# Fitting a minibinder to an AAA domain-containing protein from Helicobacter pylori

A surface that mixes polar groups with patches of hydrocarbon poses a double problem: a binder has to cover the nonpolar parts while offering new partners to the polar groups it cuts off from water. Such a site, formed largely from loops and helices, was the target here, on an AAA domain-containing protein from Helicobacter pylori. The sequence shown may be a single domain of that protein.

Target sequence: MDNKPLAWIDVKESKEKRNADGSYYRESEITAIKECLDLFMKDEPDFTFGVITFFSEQKRLLEQALKGYANLEIGTVDSFQGKEFDVVFLSSVRTRHTEGFGFLKISSCLCVALSRQKRALIVAGDREKFDTPESKDKVSGLFEFLQSCKKEGKIL

Starting minibinder, 63 residues: MIKILEGTTYLGDKLEIILKDNKFFLKLNDEVDPMDYEDLKNLMRYIKRGGVKSYKILYEVPQ

A model of the two together, with the target as the first chain:
Amino acid sequence: MDNKPLAWIDVKESKEKRNADGSYYRESEITAIKECLDLFMKDEPDFTFGVITFFSEQKRLLEQALKGYANLEIGTVDSFQGKEFDVVFLSSVRTRHTEGFGFLKISSCLCVALSRQKRALIVAGDREKFDTPESKDKVSGLFEFLQSCKKEGKIL
Amino acid sequence: MIKILEGTTYLGDKLEIILKDNKFFLKLNDEVDPMDYEDLKNLMRYIKRGGVKSYKILYEVPQ
């Protein structure tokens, strides 16, 4: 039985920001994803890749940072319904520095985000935001994925 | 202040979408978060596809 790789890239640095209209973003997650994606594409150039986030501003910034990459789609969670990719990255954006989870609390959105990969799922985010009793209660999908990364995968 | 939508999530949270001072907000019980129009469009599409337990549209957002 092949185990699908699971990983959490712990992005500890900066707080998330908001654009003028209130959409959240976090540039350090984009940097982390780009670095990991570059390594994957070097090793597996024929794989298809998806990069998912919850926030439109983060999507826009990801599109700018990753323009020109082959076999790559970038979108918000709702736009990925019915699509599958060999490797999926998820940019979670929210950090320990602000209260609440926003969109992430809508559990069916999390189900879509965590089910688009054929081979590997890699989440970039603030580990301390999601490794809490509050996150287990309010965003259980991300909490359980993080526990799976600890047990069966990697924390990077 | 205009309440655009109210509903209930599958986890039982009260859901509201609010327009105030030309900005959109998502309210889940006591938690309030801003969102831009693209976030709103994405959320509305998700809600209409069955992403919440129930909802009612109270105001149609003009283009």

All structures and effects described here came from computation, and none was measured in the laboratory. Each candidate carried one or more replacements in the binder and was compared with the current lead, initially the starting design.

## M35F/R49E

The predicted effect of M35F/R49E was strongly negative, and no reliable binding arrangement emerged. In the lead, the binder's loop residue Met35 had only grazed target Asp21 and Gly22, while its helical Arg49 hydrogen-bonded to the backbone of target Asp78. Glutamate may have been repelled by that aspartate, and phenylalanine may have fitted the loop badly, but the two effects could not be separated.

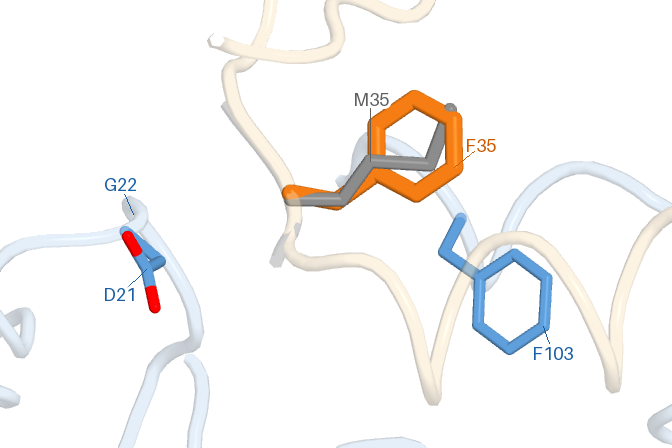
M35F beside target Asp21, Gly22 and Phe103, with the old side chain gray, the new one orange and the target's residues blue. Here and below, any dashes link polar atoms that lie close in one sampled model; the text follows the consensus of the predictions, so the two can differ.

## M35T

On its own, M35T scored far below the current lead and left the binder's placement uncertain. Methionine's faint contacts with target Asp21 and Gly22 did not explain so large a loss. Its long, flexible side chain may have supported the binder's loop in a way that short, branched threonine could not.

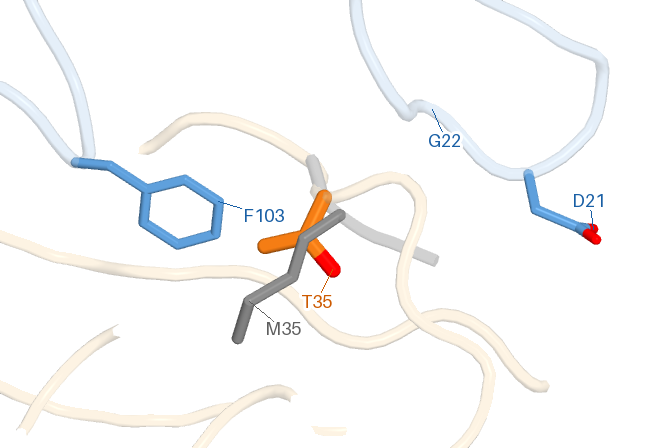
M35T laid onto the earlier design's pose, near target Asp21, Gly22 and Phe103.

## D39N

D39N had a large negative predicted effect, with no dependable model of the complex. Asp39, in the binder's helix, had hydrogen-bonded to target Ser23 and to both the side chain and backbone of Ser56. Asparagine keeps the size but removes the charge and turns an accepting oxygen into a donating amide group. These target donors probably needed the full carboxylate.

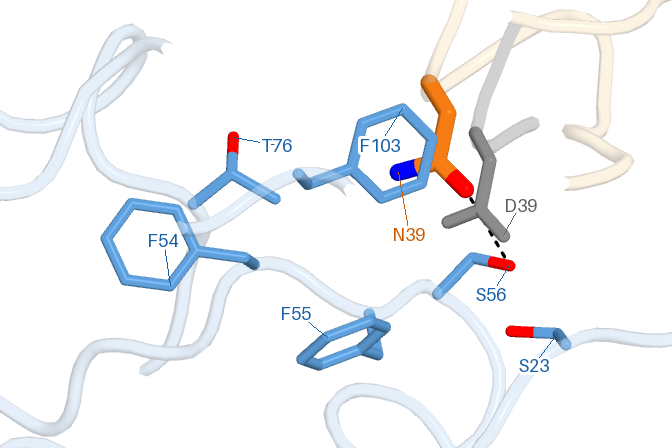
D39N among target Ser23, Phe54, Phe55, Ser56, Thr76 and Phe103.

## P34Y

The P34Y candidate scored below the current lead and could not be positioned with confidence. Pro34, in the binder's fourth strand, had rested against target Arg18 and Gly22. A compact ring can approach glycine closely, so tyrosine may have been too bulky, or the strand may have missed proline's rigidity.

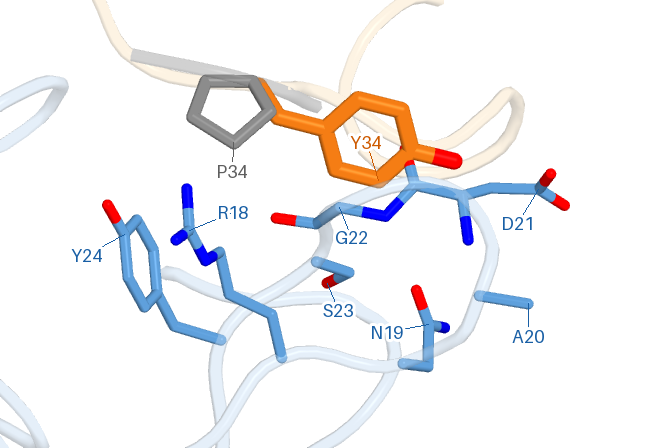
P34Y laid onto the earlier design's pose, beside the target stretch from Arg18 to Tyr24.

## E31D/R49H

For E31D/R49H the predicted effect was negative, and the binding arrangement was unresolved. From the binder's fourth strand, Glu31 had lain against target Gly100, hydrogen-bonded to the backbone of Phe101 and Gly102, and formed a salt bridge with Lys105. Aspartate might have fallen short of these partners, as might histidine of the target Asp78 backbone that binder Arg49 had reached. Either shortening could have been responsible.

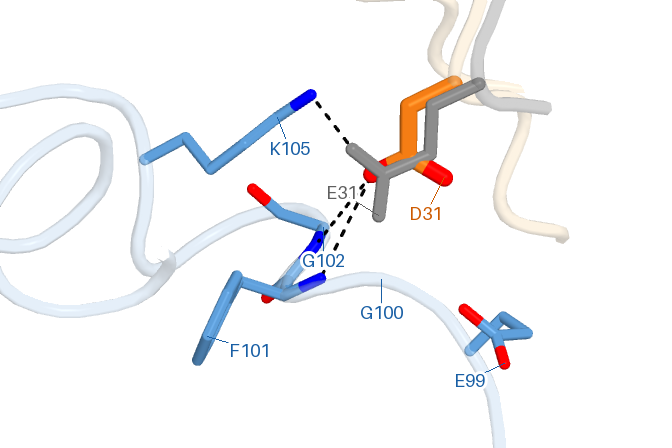
E31D beside target Glu99, Gly100, Phe101, Gly102 and Lys105.

## D36E

D36E fell far below the current lead in score and yielded no trustworthy complex. The binder's loop residue Asp36 had hydrogen-bonded to target Asn19 and Ser56 while nestling against Asp21 and Ser23. Because glutamate keeps the charge, the loss pointed to geometry: an extra methylene probably pushed the carboxylate out of a close-fitting polar site.

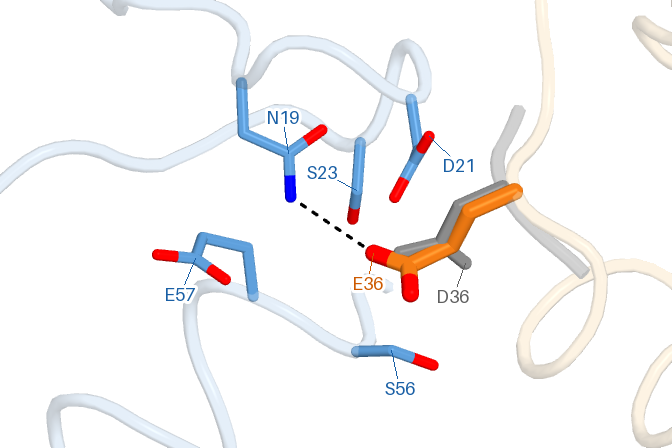
D36E among target Asn19, Asp21, Ser23, Ser56 and Glu57.

## D33S/D39V

A strongly negative effect was predicted for D33S/D39V, whose position on the target was unclear. Asp33, in the binder's fourth strand, had formed a salt bridge with target Arg94 and had both touched and hydrogen-bonded to Tyr24. Serine removed that charge, while valine at binder position 39 offered no acceptor for target Ser23 or Ser56. Given the D39N result, valine might have sufficed to cause the loss, leaving serine's effect unknown.

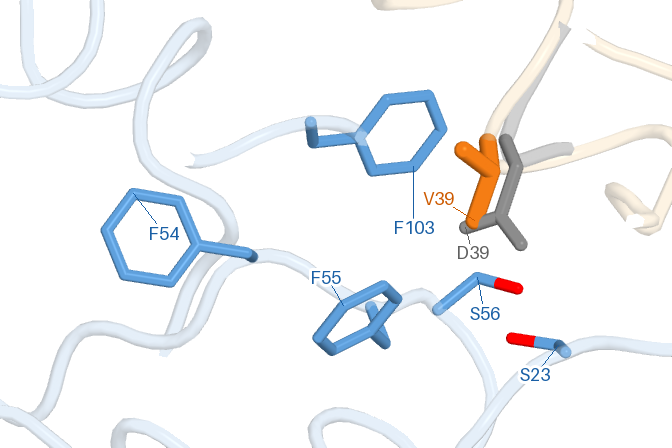
D39V laid onto the earlier design's pose, near target Ser23, Phe54, Phe55, Ser56 and Phe103.

## D13E/M35Q

With D13E/M35Q, the design scored below the current lead and lacked a credible placement. Asp13, in the binder's second strand, had been salt-bridged to target Lys105, and glutamate kept the charge at a longer reach. Glutamine roughly preserved the length of binder Met35 but made it polar. The loss could have come from either replacement.

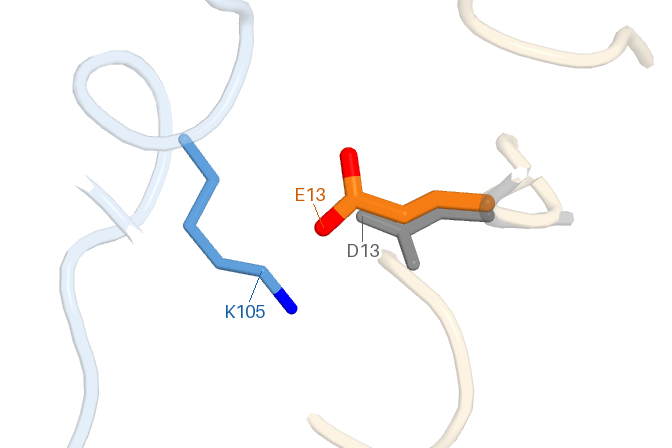
D13E laid onto the earlier design's pose, next to target Lys105.

## R45K

The predicted effect of R45K was essentially neutral, and the lead was retained. Arg45, in the binder's helix, had formed a salt bridge with target Asp78, whereas lysine made only marginal contact with it. That bridge therefore seemed to contribute little, at least while a positive charge remained nearby.

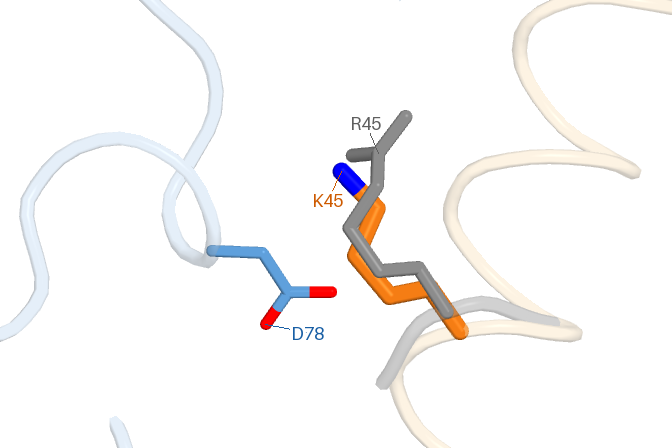
R45K next to target Asp78.

## E31L/D39L

E31L/D39L scored far below the current lead, and no convincing complex was found. Both replacements put hydrocarbon where a binder carboxylate had accepted hydrogen bonds, from the target's Phe101 and Gly102 backbone at position 31 and from Ser23 and Ser56 at position 39. The salt bridge from binder Glu31 to target Lys105 also became impossible. Unpartnered polar groups were a likely cost, though it could not be divided between the sites.

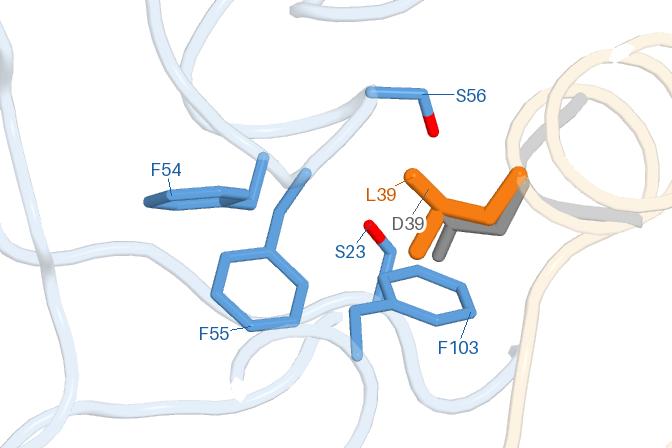
D39L laid onto the earlier design's pose, near target Ser23, Phe54, Phe55, Ser56 and Phe103.

## L28Y/M35L

The pair L28Y/M35L had a large negative predicted effect and left the binding mode in doubt. Leu28, in the binder's third strand, had sat against target Gly102 and Lys105, where a tyrosine ring may have lacked room. Leucine at binder position 35 stayed nonpolar but added a branch that methionine lacks. Neither was tested alone.

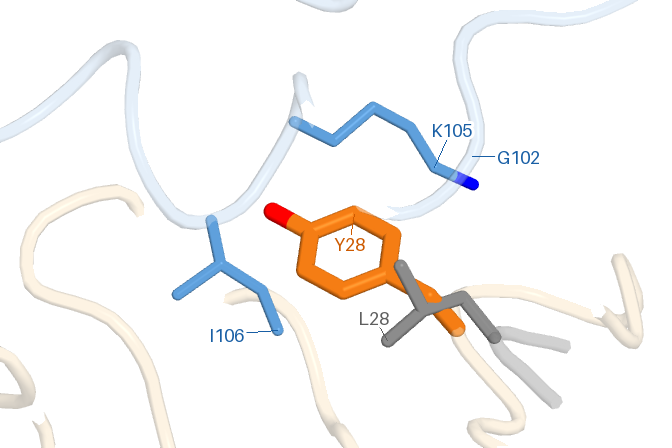
L28Y beside target Gly102, Lys105 and Ile106.

## D39S

D39S put the score far below that of the current lead, again without a reliable placement. Serine can hydrogen-bond, but its short, neutral side chain probably could not engage target Ser23 and Ser56 as the binder's aspartate had. Together with the asparagine result, this suggested that polarity alone was insufficient.

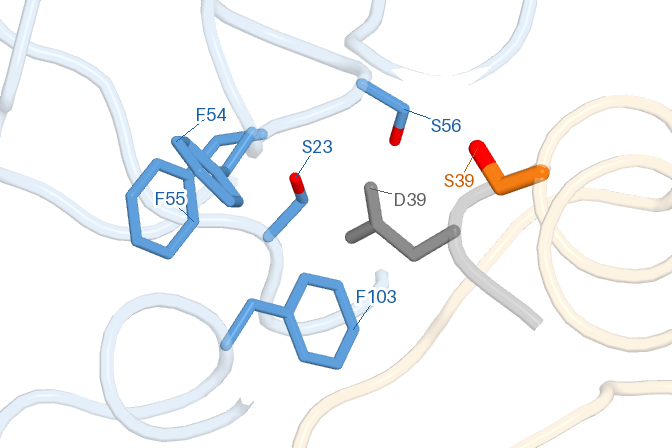
D39S laid onto the earlier design's pose, near target Ser23, Phe54, Phe55, Ser56 and Phe103.

## E38V

The predicted effect of E38V was negative. Glu38, in the binder's helix, had merely brushed target Ser56, and valine made no consistent target contact. The binder shifted, however: its Asp36 lost the hydrogen bond to target Asn19 and the contact with Ser23, and its Tyr46 parted from target Ile106. Glutamate's role thus appeared indirect, perhaps in steadying the beginning of the helix.

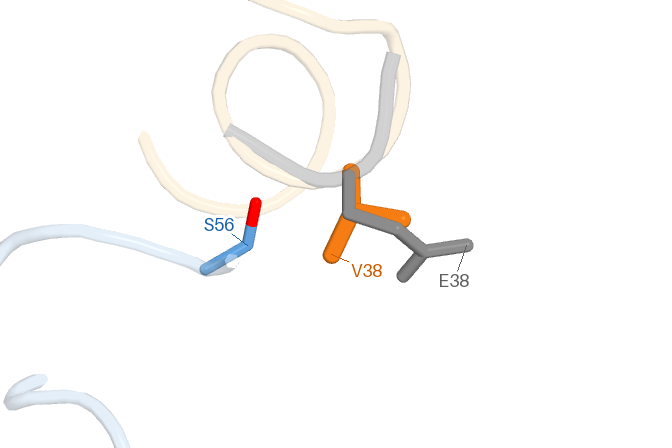
E38V near target Ser56.

## L11K/Y46F

L11K/Y46F scored above the current lead and took its place. In a binder loop, Leu11 had leaned on target Ser107, whereas lysine hydrogen-bonded to the backbone of target Asp137, an interaction suited to its long reach and terminal amine. In the binder's helix, Tyr46 had contacted target Ile106, Ser108 and Cys109 and hydrogen-bonded to the last two. Phenylalanine gave up those bonds and the Ile106 contact, but stayed against Ser108 and Cys109 and also met Gln81.

Elsewhere, binder Tyr10 came against target Ser108, the backbone of binder Leu28 hydrogen-bonded to target Lys105, and binder Asp33 traded its packing with target Tyr24 for packing with Gly102. The salt bridge from binder Asp13 to target Lys105 disappeared. Neither replacement could be credited alone, and both were carried forward.

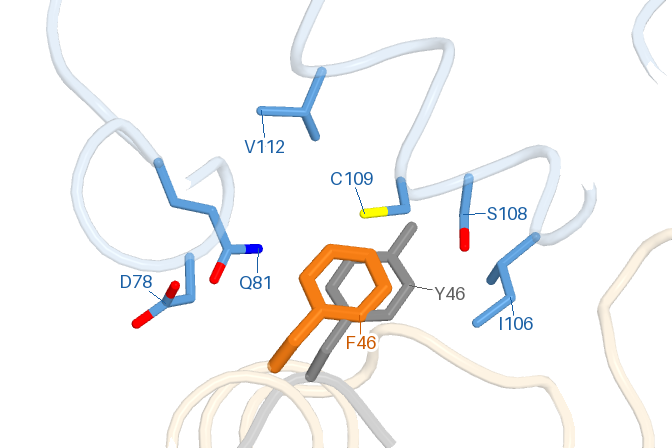
Y46F among target Asp78, Gln81, Ile106, Ser108, Cys109 and Val112.

## M35F/D36N

Made on the new lead, M35F/D36N had a strongly negative predicted effect, and its placement was unreliable. Binder Met35 had by then settled against target Phe103, where a rigid ring may have fitted poorly. Binder Asp36 lay close to the like charge of target Glu57, so asparagine might have eased repulsion, but it may also have weakened the hydrogen bonds to target Asn19 and Ser56. The individual contributions remained unknown.

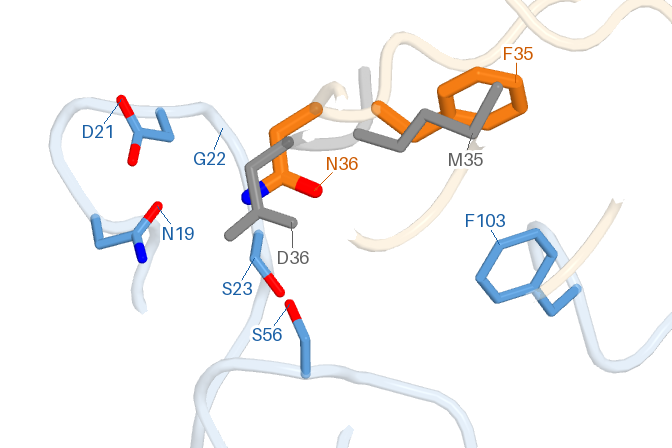
D36N and M35F near target Asn19, Asp21, Gly22, Ser23, Ser56 and Phe103.

## E38A

The E38A candidate scored below the current lead. Alanine, like glutamate, only skimmed target Ser56, but more distant interactions vanished: binder Leu15 left target Ile106, and the hydrogen bonds from binder Leu28 to target Lys105 and from binder Asp33 to the target Gly102 backbone were lost. Since alanine suits helices, valine's branching could not explain both results at this position. Losing glutamate's charge or polarity was the likelier common cause.

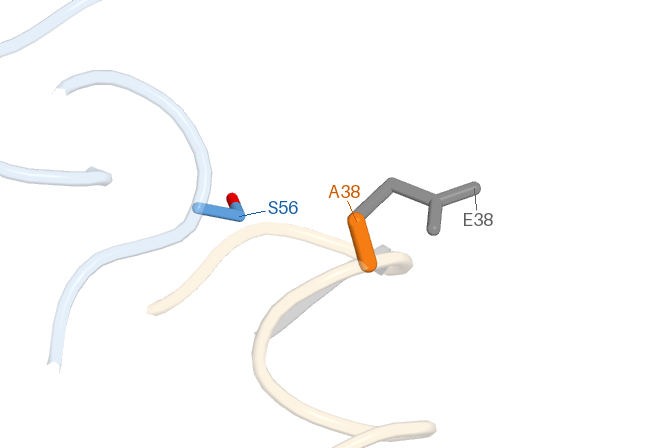
E38A near target Ser56.

## D33N

For D33N the predicted effect was positive, and this candidate became the lead. In the binder's fourth strand, Asp33 had formed a salt bridge with target Arg94 and had touched Gly102 and hydrogen-bonded to its backbone. Asparagine lost that backbone bond but stayed against Gly102 and held Arg94 through a hydrogen bond. The contacts alone did not explain the gain, though a neutral amide may have been easier to remove from water.

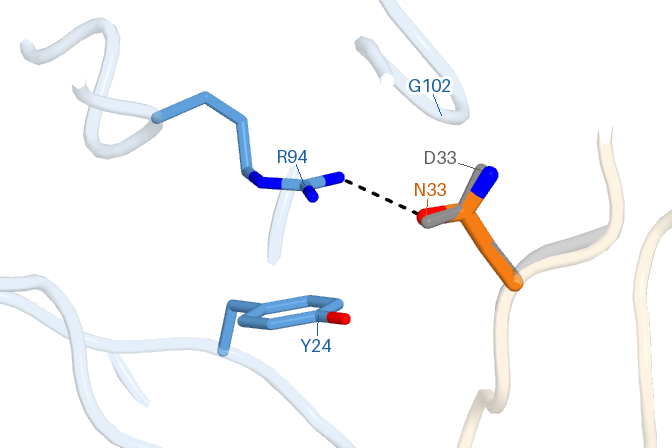
D33N beside target Tyr24, Arg94 and Gly102.

## The resulting design

The best design overall carried L11K/D33N/Y46F. It scored far above the starting design, and its interface was predicted with confidence.

Final sequence: MIKILEGTTYKGDKLEIILKDNKFFLKLNDEVNPMDYEDLKNLMRFIKRGGVKSYKILYEVPQ

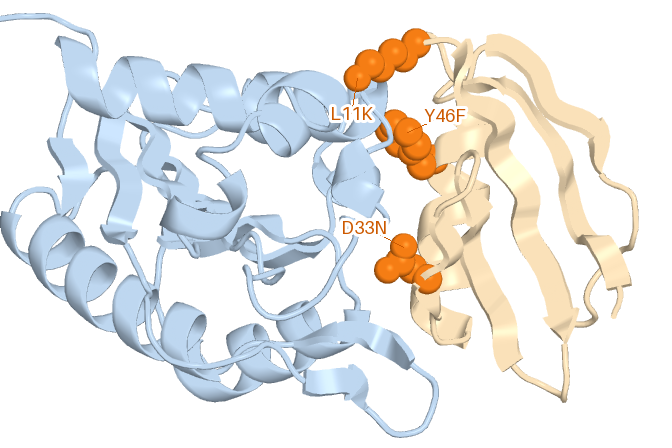
The whole final complex, with the target pale blue, the binder pale orange and the side chains that differ from the start as orange spheres.

## What this target wants from a binder

The predictions favored short carboxylates at binder positions 36 and 39, facing target Asn19, Ser23 and Ser56. They also favored keeping binder Pro34 against target Arg18 and Gly22, methionine at 35 beside target Phe103, and glutamate at 38 despite its slight contact. Binder Leu26 and Leu43, never varied, added nonpolar cover for target Phe103. Binder Glu31, Leu28 and Arg49 were worth retaining for their contacts with the target's Gly100 to Ile106 loop region and Asp78 backbone, although they were changed only in pairs.

Predicted gains came from a neutral amide at binder position 33, facing target Arg94, and from the combination of lysine at 11, reaching the target Asp137 backbone, with phenylalanine at 46, against target Ser108 and Cys109. Binder position 45 tolerated either arginine or lysine. The modelled results argued against neutralizing Asp39, lengthening Asp36, enlarging Pro34, or treating lightly contacting residues such as Met35 and Glu38 as free to change.